# Reshaping a minibinder against a Jiangella DUF306 protein

The starting design is a 72-residue minibinder directed at a DUF306 domain-containing protein from Jiangella, possibly just one domain of it. All structures and outcomes here are computed predictions, and none comes from an experiment.

Target sequence: MPIISRALTAAGLSTVLLLASCVDGTGRDVEYGLSVVPDLGDLDGRTLAADRIVDPDRDIVPGSRITMSFTTDSVSVDAGCNTLRGRASIDDHELVLDQLASTLQACDDALEEQDRWLTSFLTSRPRFDRTDDDFHLSRDDTEIHLILEDD

Starting binder: QKRRAEFIVMRDDKYYPRLEPIAGLNLTEEEEEEIQELFEEVREENDDDDDPAELFVNLADAVKKKVRELRQ

Structure prediction before any mutation:
């Protein structure tokens, strides 16, 4: 919504262009989508794969893979070494995990540190945003960028 | 070998972490007692009334390290 341009328009016109999903086509043809709160029900049965971590001191351990799989009310996270599972919900734009469980596999030190850091980050109630098939979890100066996996 | 143990972080109003039975690790009764004692020690050492998620992370980390030591 080019809010500035709409300062001059009648309110009635603004609604059509809000459907960046095209809507009806539109979007206005601004082809990048708006960031929205993900609906966990839309992610049911789907898997997000992390493609990068934005943090001064961290990156995805080379050769490892971080994924998050959701249902309407739960999550399973493969952290590279262990799996974290729990209930999941969205509260005020934040991902909230509860009743968490973790497996106890032993791995190399780098993978165990990723496992621990990821568990800490995900339980910090990070903000969860979606634009098309791109997802972001963020808190403070840290972000995890994830992409919806192909079917 | 697939090994599994689970914890439950208490919700904001009913936090009660516990260690579920550790299936598939073939731990002896003595080893399970060592892990349980470590779990209790870490819980008591973490004065974290305002951050139950940090308690979960610290408990999970401590137990994972202990299991790694026992399985070497």
């Amino acid at each position: 919504m080019p809010i500035i341009s709409r300062a001059l328009t009648a309110a009635g016109l603004s609604t059509v262009l809000l459907l960046a999903s095209c809507v009806d086509g539109t979007g206005r043809d601004v082809e990048y989508g708006l960031s929205v709160v993900p609906d966990l029900g839309d992610l049911d049965g789907r898997t997000l794969a992390a493609d990068r971590i934005v943090d001064p001191d961290r990156d995805i351990v080379p050769g490892s893979r971080i994924t998050m799989s959701f249902t309407t009310d739960s999550v399973s996270v493969d952290a590279g070494c262990n799996t974290l599972r729990g209930r999941a919900s969205i509260d005020d734009h934040e991902l909230v995990l509860d009743q968490l469980a973790s497996t106890l596999q032993a791995c190399d030190d780098a993978l165990e540190e990723q496992d621990r850091w990821l568990t800490s980050f995900l339980t910090s109630r990070p903000r969860f945003d979606r634009t098309d098939d791109d997802f972001h979890l963020s808190r403070d100066d840290t972000e995890i960028h994830l992409i919806l996996e192909d079917d | 070998q697939k090994r599994r143990a689970e914890f439950i972080v208490m919700r904001d109003d009913k936090y009660y972490p516990r260690l579920e039975p550790i299936a598939g690790l073939n731990l002896t009764e003595e080893e399970e007692e060592e892990i349980q004692e470590l779990f209790e020690e870490v819980r008591e050492e973490n004065d974290d009334d305002d951050d139950p998620a940090e308690l979960f992370v610290n408990l999970a980390d401590a137990v994972k390290k202990k299991v790694r030591e026992l399985r070497q």

The binder meets the target with its first strand and second helix. On the strand, Phe7 rests against target Ser102 and Leu104, while Glu6, just before it, forms a salt bridge with target Arg85. On the helix, Phe56 sits among target Leu84, Leu100, Ala101 and Thr119, and Val63 touches target Leu104. Binder Asp61, Lys64 and Arg68 add salt bridges to the target's helical face.

Each design is made from, and compared with, the best so far, called the template. Substitutions always refer to the binder.

## Design 1

Met10His/Phe56Thr/Val63Gly ranks worse than the starting design. No reliable binding arrangement emerges, so only the old contacts offer clues. Met10 has no consistent target contact, but threonine at 56 removes an aromatic ring from a largely nonpolar patch. Glycine at 63 gives up the contact with target Leu104 and tends to weaken helices. Either loss could matter, and the template stays.

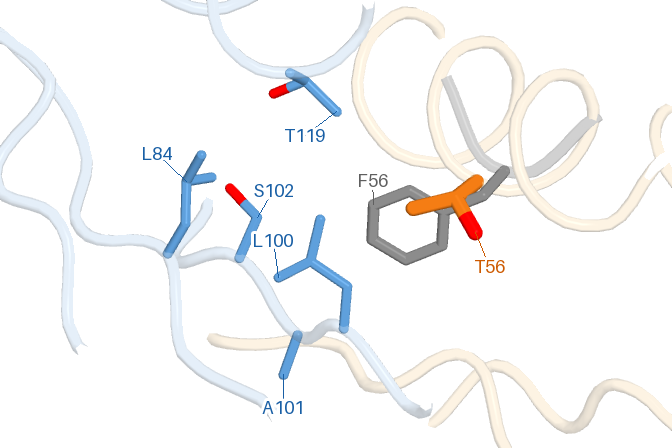
Phe56Thr near target Leu84, Leu100, Ala101 and Thr119, with the old side chain gray, the new one orange and target residues blue. These views use one predicted model apiece and draw its polar contacts as dashes; the text counts only contacts that most of the models share.

## Design 2

Val9Ile/Lys64Ile is a poorer predicted binder, and is set aside. Again the binder cannot be placed with confidence. In the template, Val9 only grazes target Gln99 and Leu100, whereas Lys64 hydrogen-bonds to target Ser102 and pairs with Asp115. Isoleucine can make neither polar interaction, which may be costly in this particular arrangement, though the two substitutions are not separated.

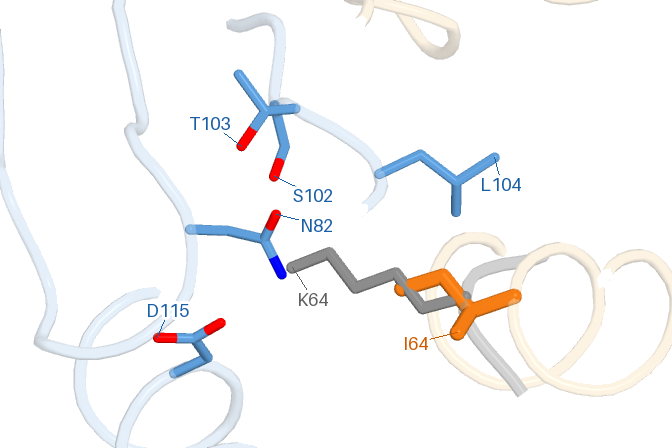
Lys64Ile with target Asn82, Ser102, Leu104 and Asp115.

## Design 3

Val9Ile/Arg11Leu/Val57Leu is predicted to improve binding and becomes the template. The binder shifts, and its strand now makes backbone hydrogen bonds from Phe7, Ile9 and Leu11 to target Leu104, Ser102 and Leu100, respectively. This alternating pattern is typical of two strands pairing in a sheet. Ile9 also leans against target Ser102 and Leu104, and binder Met10 meets target Ala101. On the helix, Leu57 keeps valine's contacts with target Thr119 and Ser120 and reaches Arg116 too.

Binder Glu6 loses its salt bridge to target Arg85, and Lys64 its hydrogen bond to target Ser102. The strand pairing plausibly outweighs these losses, but no single substitution can take the credit.

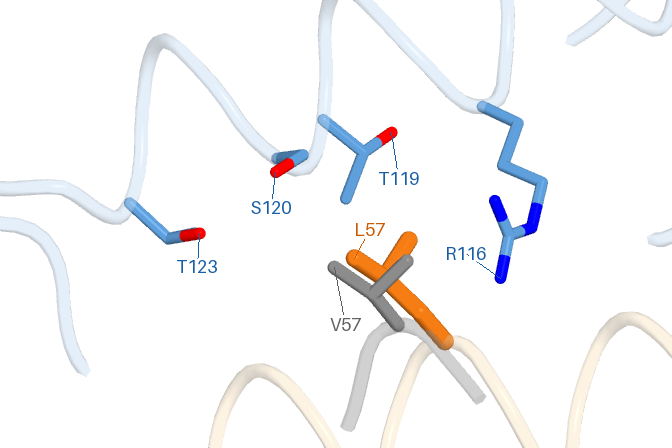
Val57Leu beside target Arg116, Thr119, Ser120 and Thr123.

## Design 4

Ala53Val/Arg71Ile ranks far better, and both substitutions are carried forward. Helix position 53 touches target Thr123 before and after, with valine offering more nonpolar surface to it. Position 71 has no lasting target contact in either form. Elsewhere, binder Glu54 gains a salt bridge and Asn58 a hydrogen bond to target Arg116, while Phe56 loses touch with target Leu84. The helix may be seated better, although either substitution could be responsible.

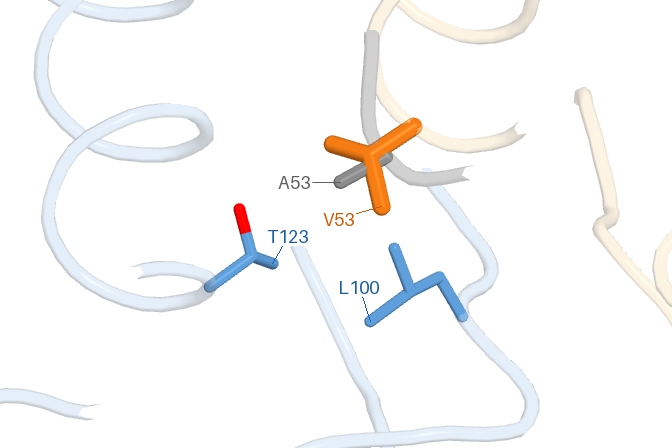
Ala53Val with target Leu100 and Thr123.

## Design 5

Lys64Tyr is predicted to destabilize the complex severely, so the template keeps its lysine. Tyrosine retains the contact with target Leu104 and adds one with Gln105, including a hydrogen bond to its backbone. However, binder Glu54 loses its salt bridge to target Arg116, Phe56 leaves target Ser102, and Asp13 leaves target Gln99. The bulky ring may be accommodated at the expense of the wider interface: a new hydrogen bond does not guarantee a better design.

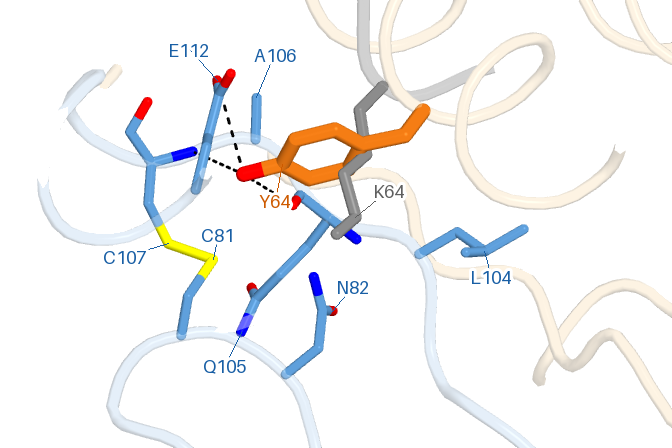
Lys64Tyr among target Asn82, Leu104, Gln105, Ala106 and Glu112.

## Design 6

Leu25Thr is a better predicted binder and takes over as the template. Neither side chain at this loop position makes regular contact with the target, so the contacts do not explain the gain. A smaller, more polar residue may simply suit the binder's own loop.

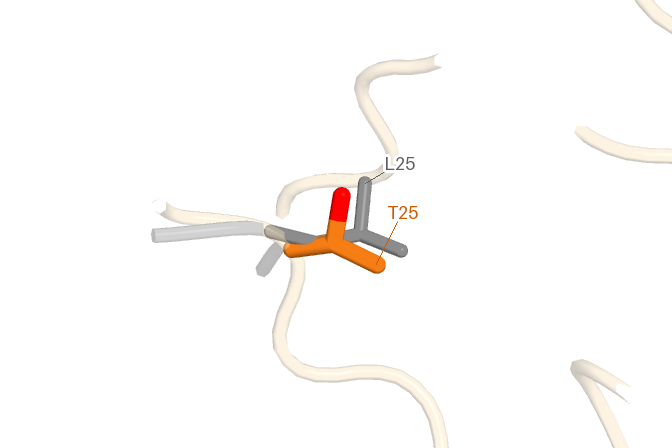
Leu25Thr, with no target residue close enough to be drawn.

## Design 7

Val67Ile is predicted to stabilize the complex and is retained. Valine at this helix position does not consistently reach the target, while isoleucine, one carbon larger, just brushes target Leu104 and Ala106. Binder Ala60 also gains contact with target Leu104, Asp61 with Arg116, and Glu6 with Thr103, although Asp13 slips from target Gln99. The extra bulk may help the helix settle around the target strand.

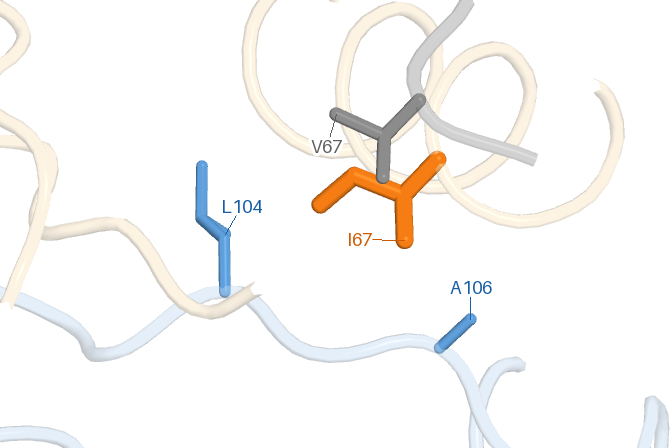
Val67Ile near target Leu104 and Ala106.

## Design 8

Ala5Thr/Leu57Trp ranks far worse and is dropped. Loop position 5 touches the target only lightly with either residue. The change at 57 is greater: leucine lies against target Arg116, Thr119 and Ser120, and its backbone hydrogen-bonds to Arg116, whereas tryptophan engages only Thr119, albeit with a hydrogen bond. Binder Glu6, Phe56 and Ala60 lose contacts as well. An oversized ring displacing the helix is a likely explanation, though it is not tested alone.

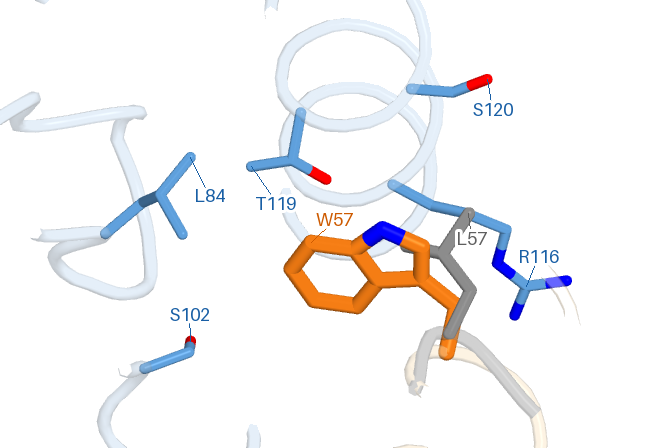
Leu57Trp with target Leu84, Arg116, Thr119 and Ser120.

## Design 9

Asp47Pro/Phe56Met/Lys64Ile ranks about level with the template, which stays. Loop position 47 remains off the interface. Phe56 spans target Leu84, Leu100, Ala101, Ser102 and Thr119, but the slimmer methionine keeps only Leu100. Ile64 trades lysine's contact with target Glu112 and salt bridge to Asp115 for contacts with Gln105 and Ala106, while still touching Leu104. Binder Leu57 and Asp61 also lose some packing. Gains and losses may cancel, or each substitution may matter little.

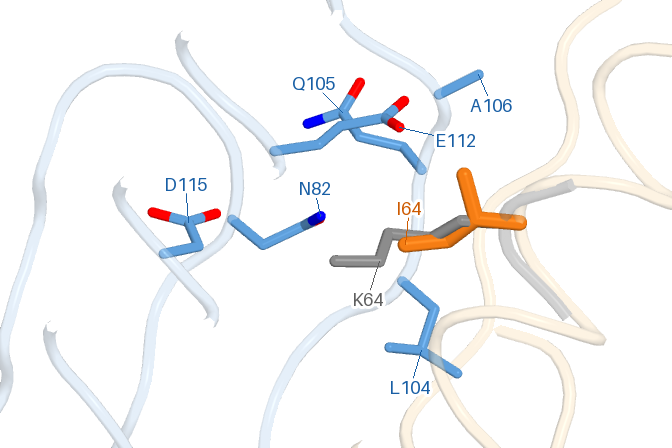
Lys64Ile with target Leu104, Gln105, Ala106, Glu112 and Asp115.

## Design 10

Phe7Tyr leaves predicted binding essentially unchanged and is not adopted. This strand residue hydrogen-bonds to target Leu104 through its backbone, which an added ring hydroxyl need not disturb. Binder Arg68 gains a salt bridge to target Asp109 and Phe56 loses contact with target Thr119, with no evident net effect.

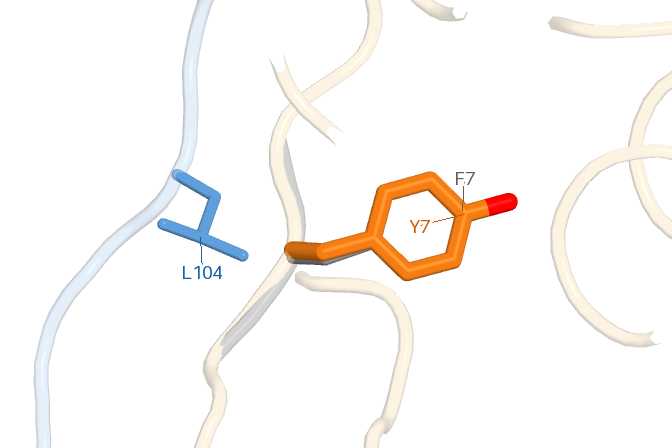
Phe7Tyr beside target Leu104.

## Design 11

Glu6Met/Phe7Tyr ranks much the same as the template, so neither is kept. Methionine lies against target Thr103 and Gln105 just as glutamate does, and Tyr7 preserves the backbone bond to target Leu104. The charge at loop position 6 appears dispensable in this arrangement.

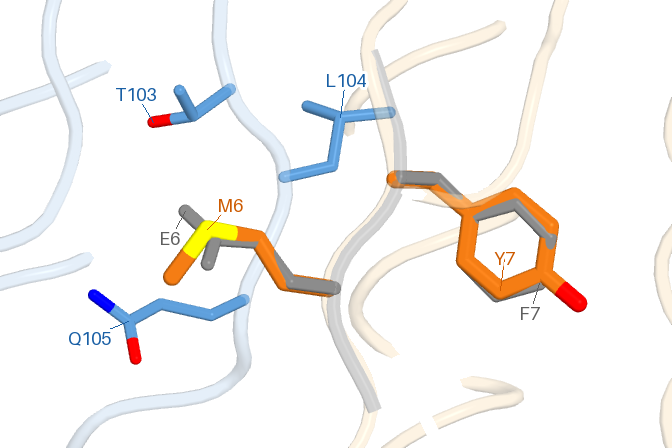
Glu6Met and Phe7Tyr with target Thr103, Leu104 and Gln105.

## Design 12

With Phe7Tyr/Met10Glu, predicted binding holds steady and the template stands. Tyr7 again keeps its backbone bond, and binder Arg68 again pairs with target Asp109. Glu10 touches target Ala101 as methionine does. Because neighboring strand side chains point in opposite directions, position 10 probably faces away from the packing around Ile9 and can afford a charge.

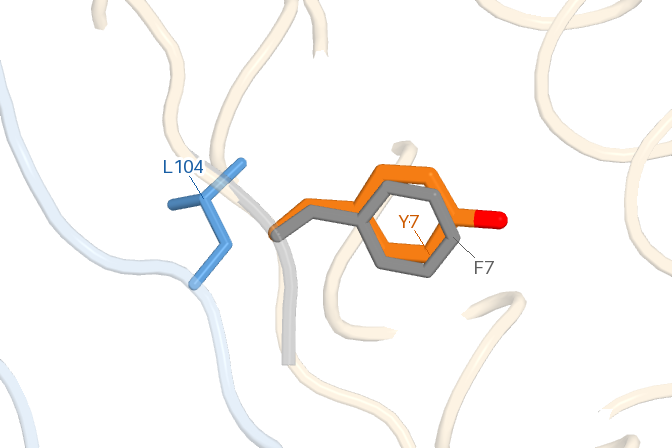
Phe7Tyr next to target Leu104.

## Design 13

Ile22Ala/Lys64Ile ranks better and becomes the new template. Alanine at loop position 22 gives up a faint contact with target Thr103. Ile64 lies against target Leu104, Gln105 and Ala106, as in design 9, and the salt bridge from 64 to target Asp115 disappears, along with that from binder Glu54 to target Arg116.

A compact nonpolar side chain plausibly suits the surface beside target Leu104. Yet Lys64Ile also appears in a worse design and a neutral one, so its effect may depend on the surrounding sequence, or the gain may come from Ile22Ala.

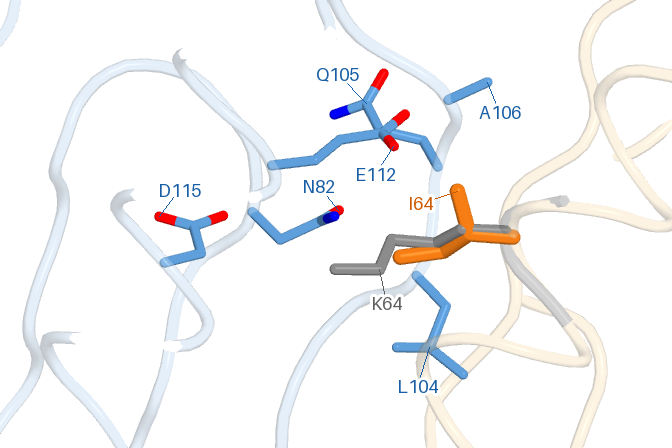
Lys64Ile alongside target Asn82, Leu104, Gln105, Ala106 and Asp115.

## Design 14

Ile9Phe/Leu57Glu is predicted to impair binding sharply and is discarded. Phe9 keeps the backbone bond to target Ser102 and the contact with Leu104, but no longer fits against Ser102, and binder Leu11 loses its packing with target Leu100. Glu57 replaces leucine's interactions with target Arg116, Thr119 and Ser120 with a hydrogen bond to the Ser120 backbone, and forms no salt bridge to Arg116. Both strand and helix lose packing, so either substitution could drive the decline.

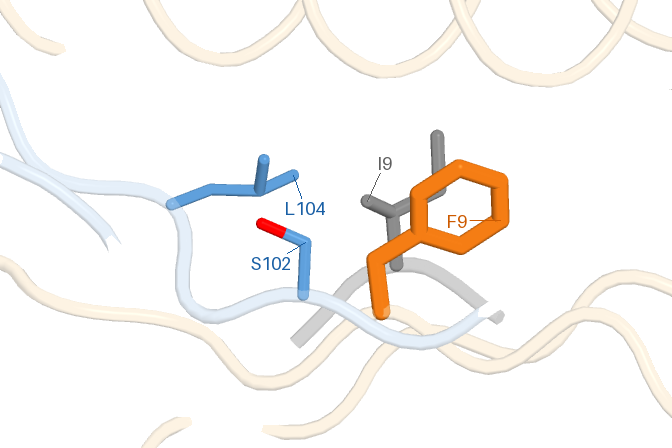
Ile9Phe with target Ser102 and Leu104.

## Design 15

Phe7Tyr/Pro52Ser is neither a better nor a poorer predicted binder, and is not carried forward. Position 52, early in the second helix, stays clear of the target as proline or serine. Tyr7 maintains the strand pairing, and binder Arg68 loses contact with target Ala106 at no apparent cost.

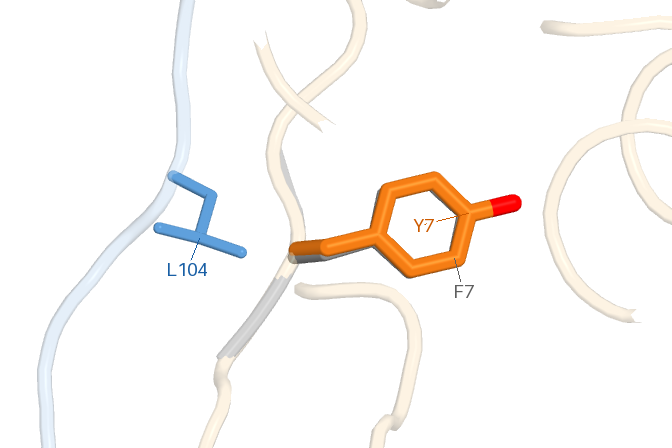
Phe7Tyr and target Leu104.

## Design 16

Phe7Tyr/Met10Arg makes no appreciable difference to the ranking, and the template remains. Tyr7 adds packing against target Leu104 to its backbone bond, while Arg10 retains the contact with target Ala101. Position 10 thus seems to accept either charge, perhaps because methionine, glutamate and arginine all offer a flexible hydrocarbon stem.

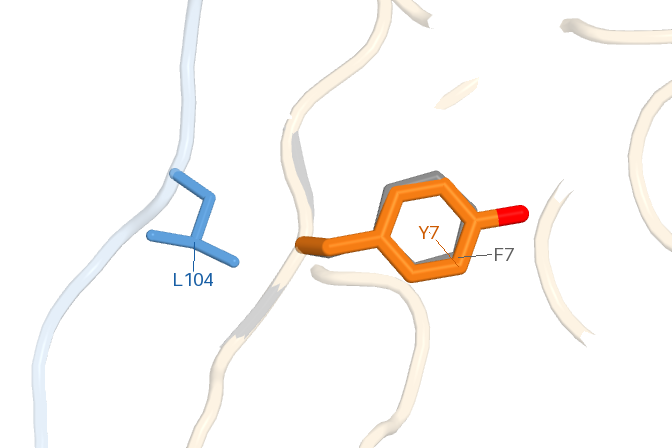
Phe7Tyr shown with target Leu104.

## Design 17

Arg4Tyr/Phe7Tyr ranks on a par with the template and does not replace it. Loop position 4 has no persistent target contact as arginine or tyrosine, and the backbone bond from position 7 to target Leu104 survives. The interface has little reason to register either substitution.

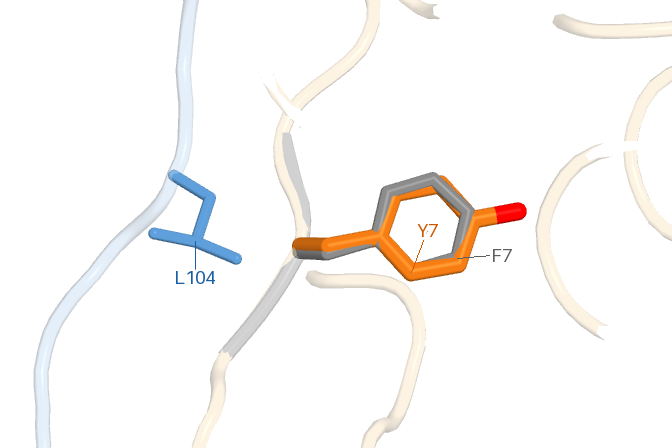
Phe7Tyr near target Leu104.

## The best design and what the target favors

Design 13 is the best overall. It ranks far better than the start and has a confidently predicted interface. It carries Val9Ile/Arg11Leu/Ile22Ala/Leu25Thr/Ala53Val/Val57Leu/Lys64Ile/Val67Ile/Arg71Ile.

Final binder: QKRRAEFIIMLDDKYYPRLEPAAGTNLTEEEEEEIQELFEEVREENDDDDDPVELFLNLADAVIKKIRELIQ

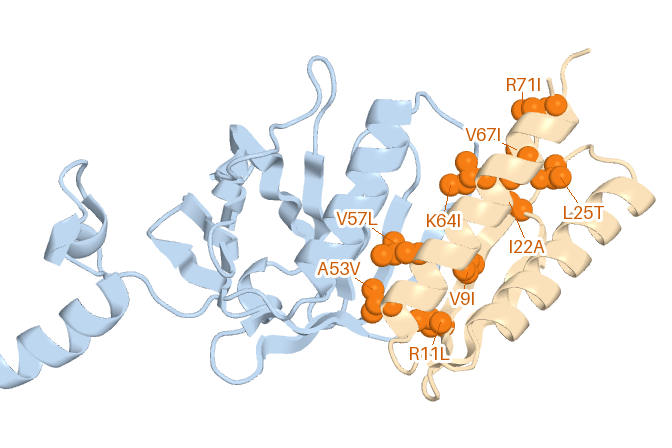
The whole final complex, with the target pale blue, the binder pale orange and side chains that differ from the start as orange spheres.

The predictions favor a binder strand paired with the target's own, through backbone bonds from positions 7, 9 and 11 to target Leu104, Ser102 and Leu100. Isoleucine at 9 and leucine at 11 add nonpolar packing. Position 7 takes phenylalanine or tyrosine, and positions 6 and 10 tolerate both charged and nonpolar side chains.

Along the helix, the favored surface is mostly nonpolar and moderate in size. Binder Val53 meets target Thr123, Leu57 lies over target Arg116, Thr119 and Ser120, and Ala60, Val63 and Ile64 gather around target Leu104, with isoleucine preferred to valine at 67. Phenylalanine at 56 covers the patch around target Leu100 more fully than methionine, though a design with methionine ranks similarly. Polar partners complete the modelled interface: binder Asn58 and Asp61 for target Arg116, and binder Arg68 for target Asp109, Glu112 and the Cys107 backbone.

The clearest thing to avoid is tyrosine at 64. Tryptophan or glutamate at 57, phenylalanine at 9, and threonine at 56 with glycine at 63 are also suspect, though each is seen only in combination. Throughout, the predictions favor preserving the strand pairing and the helix's close fit over adding an isolated hydrogen bond.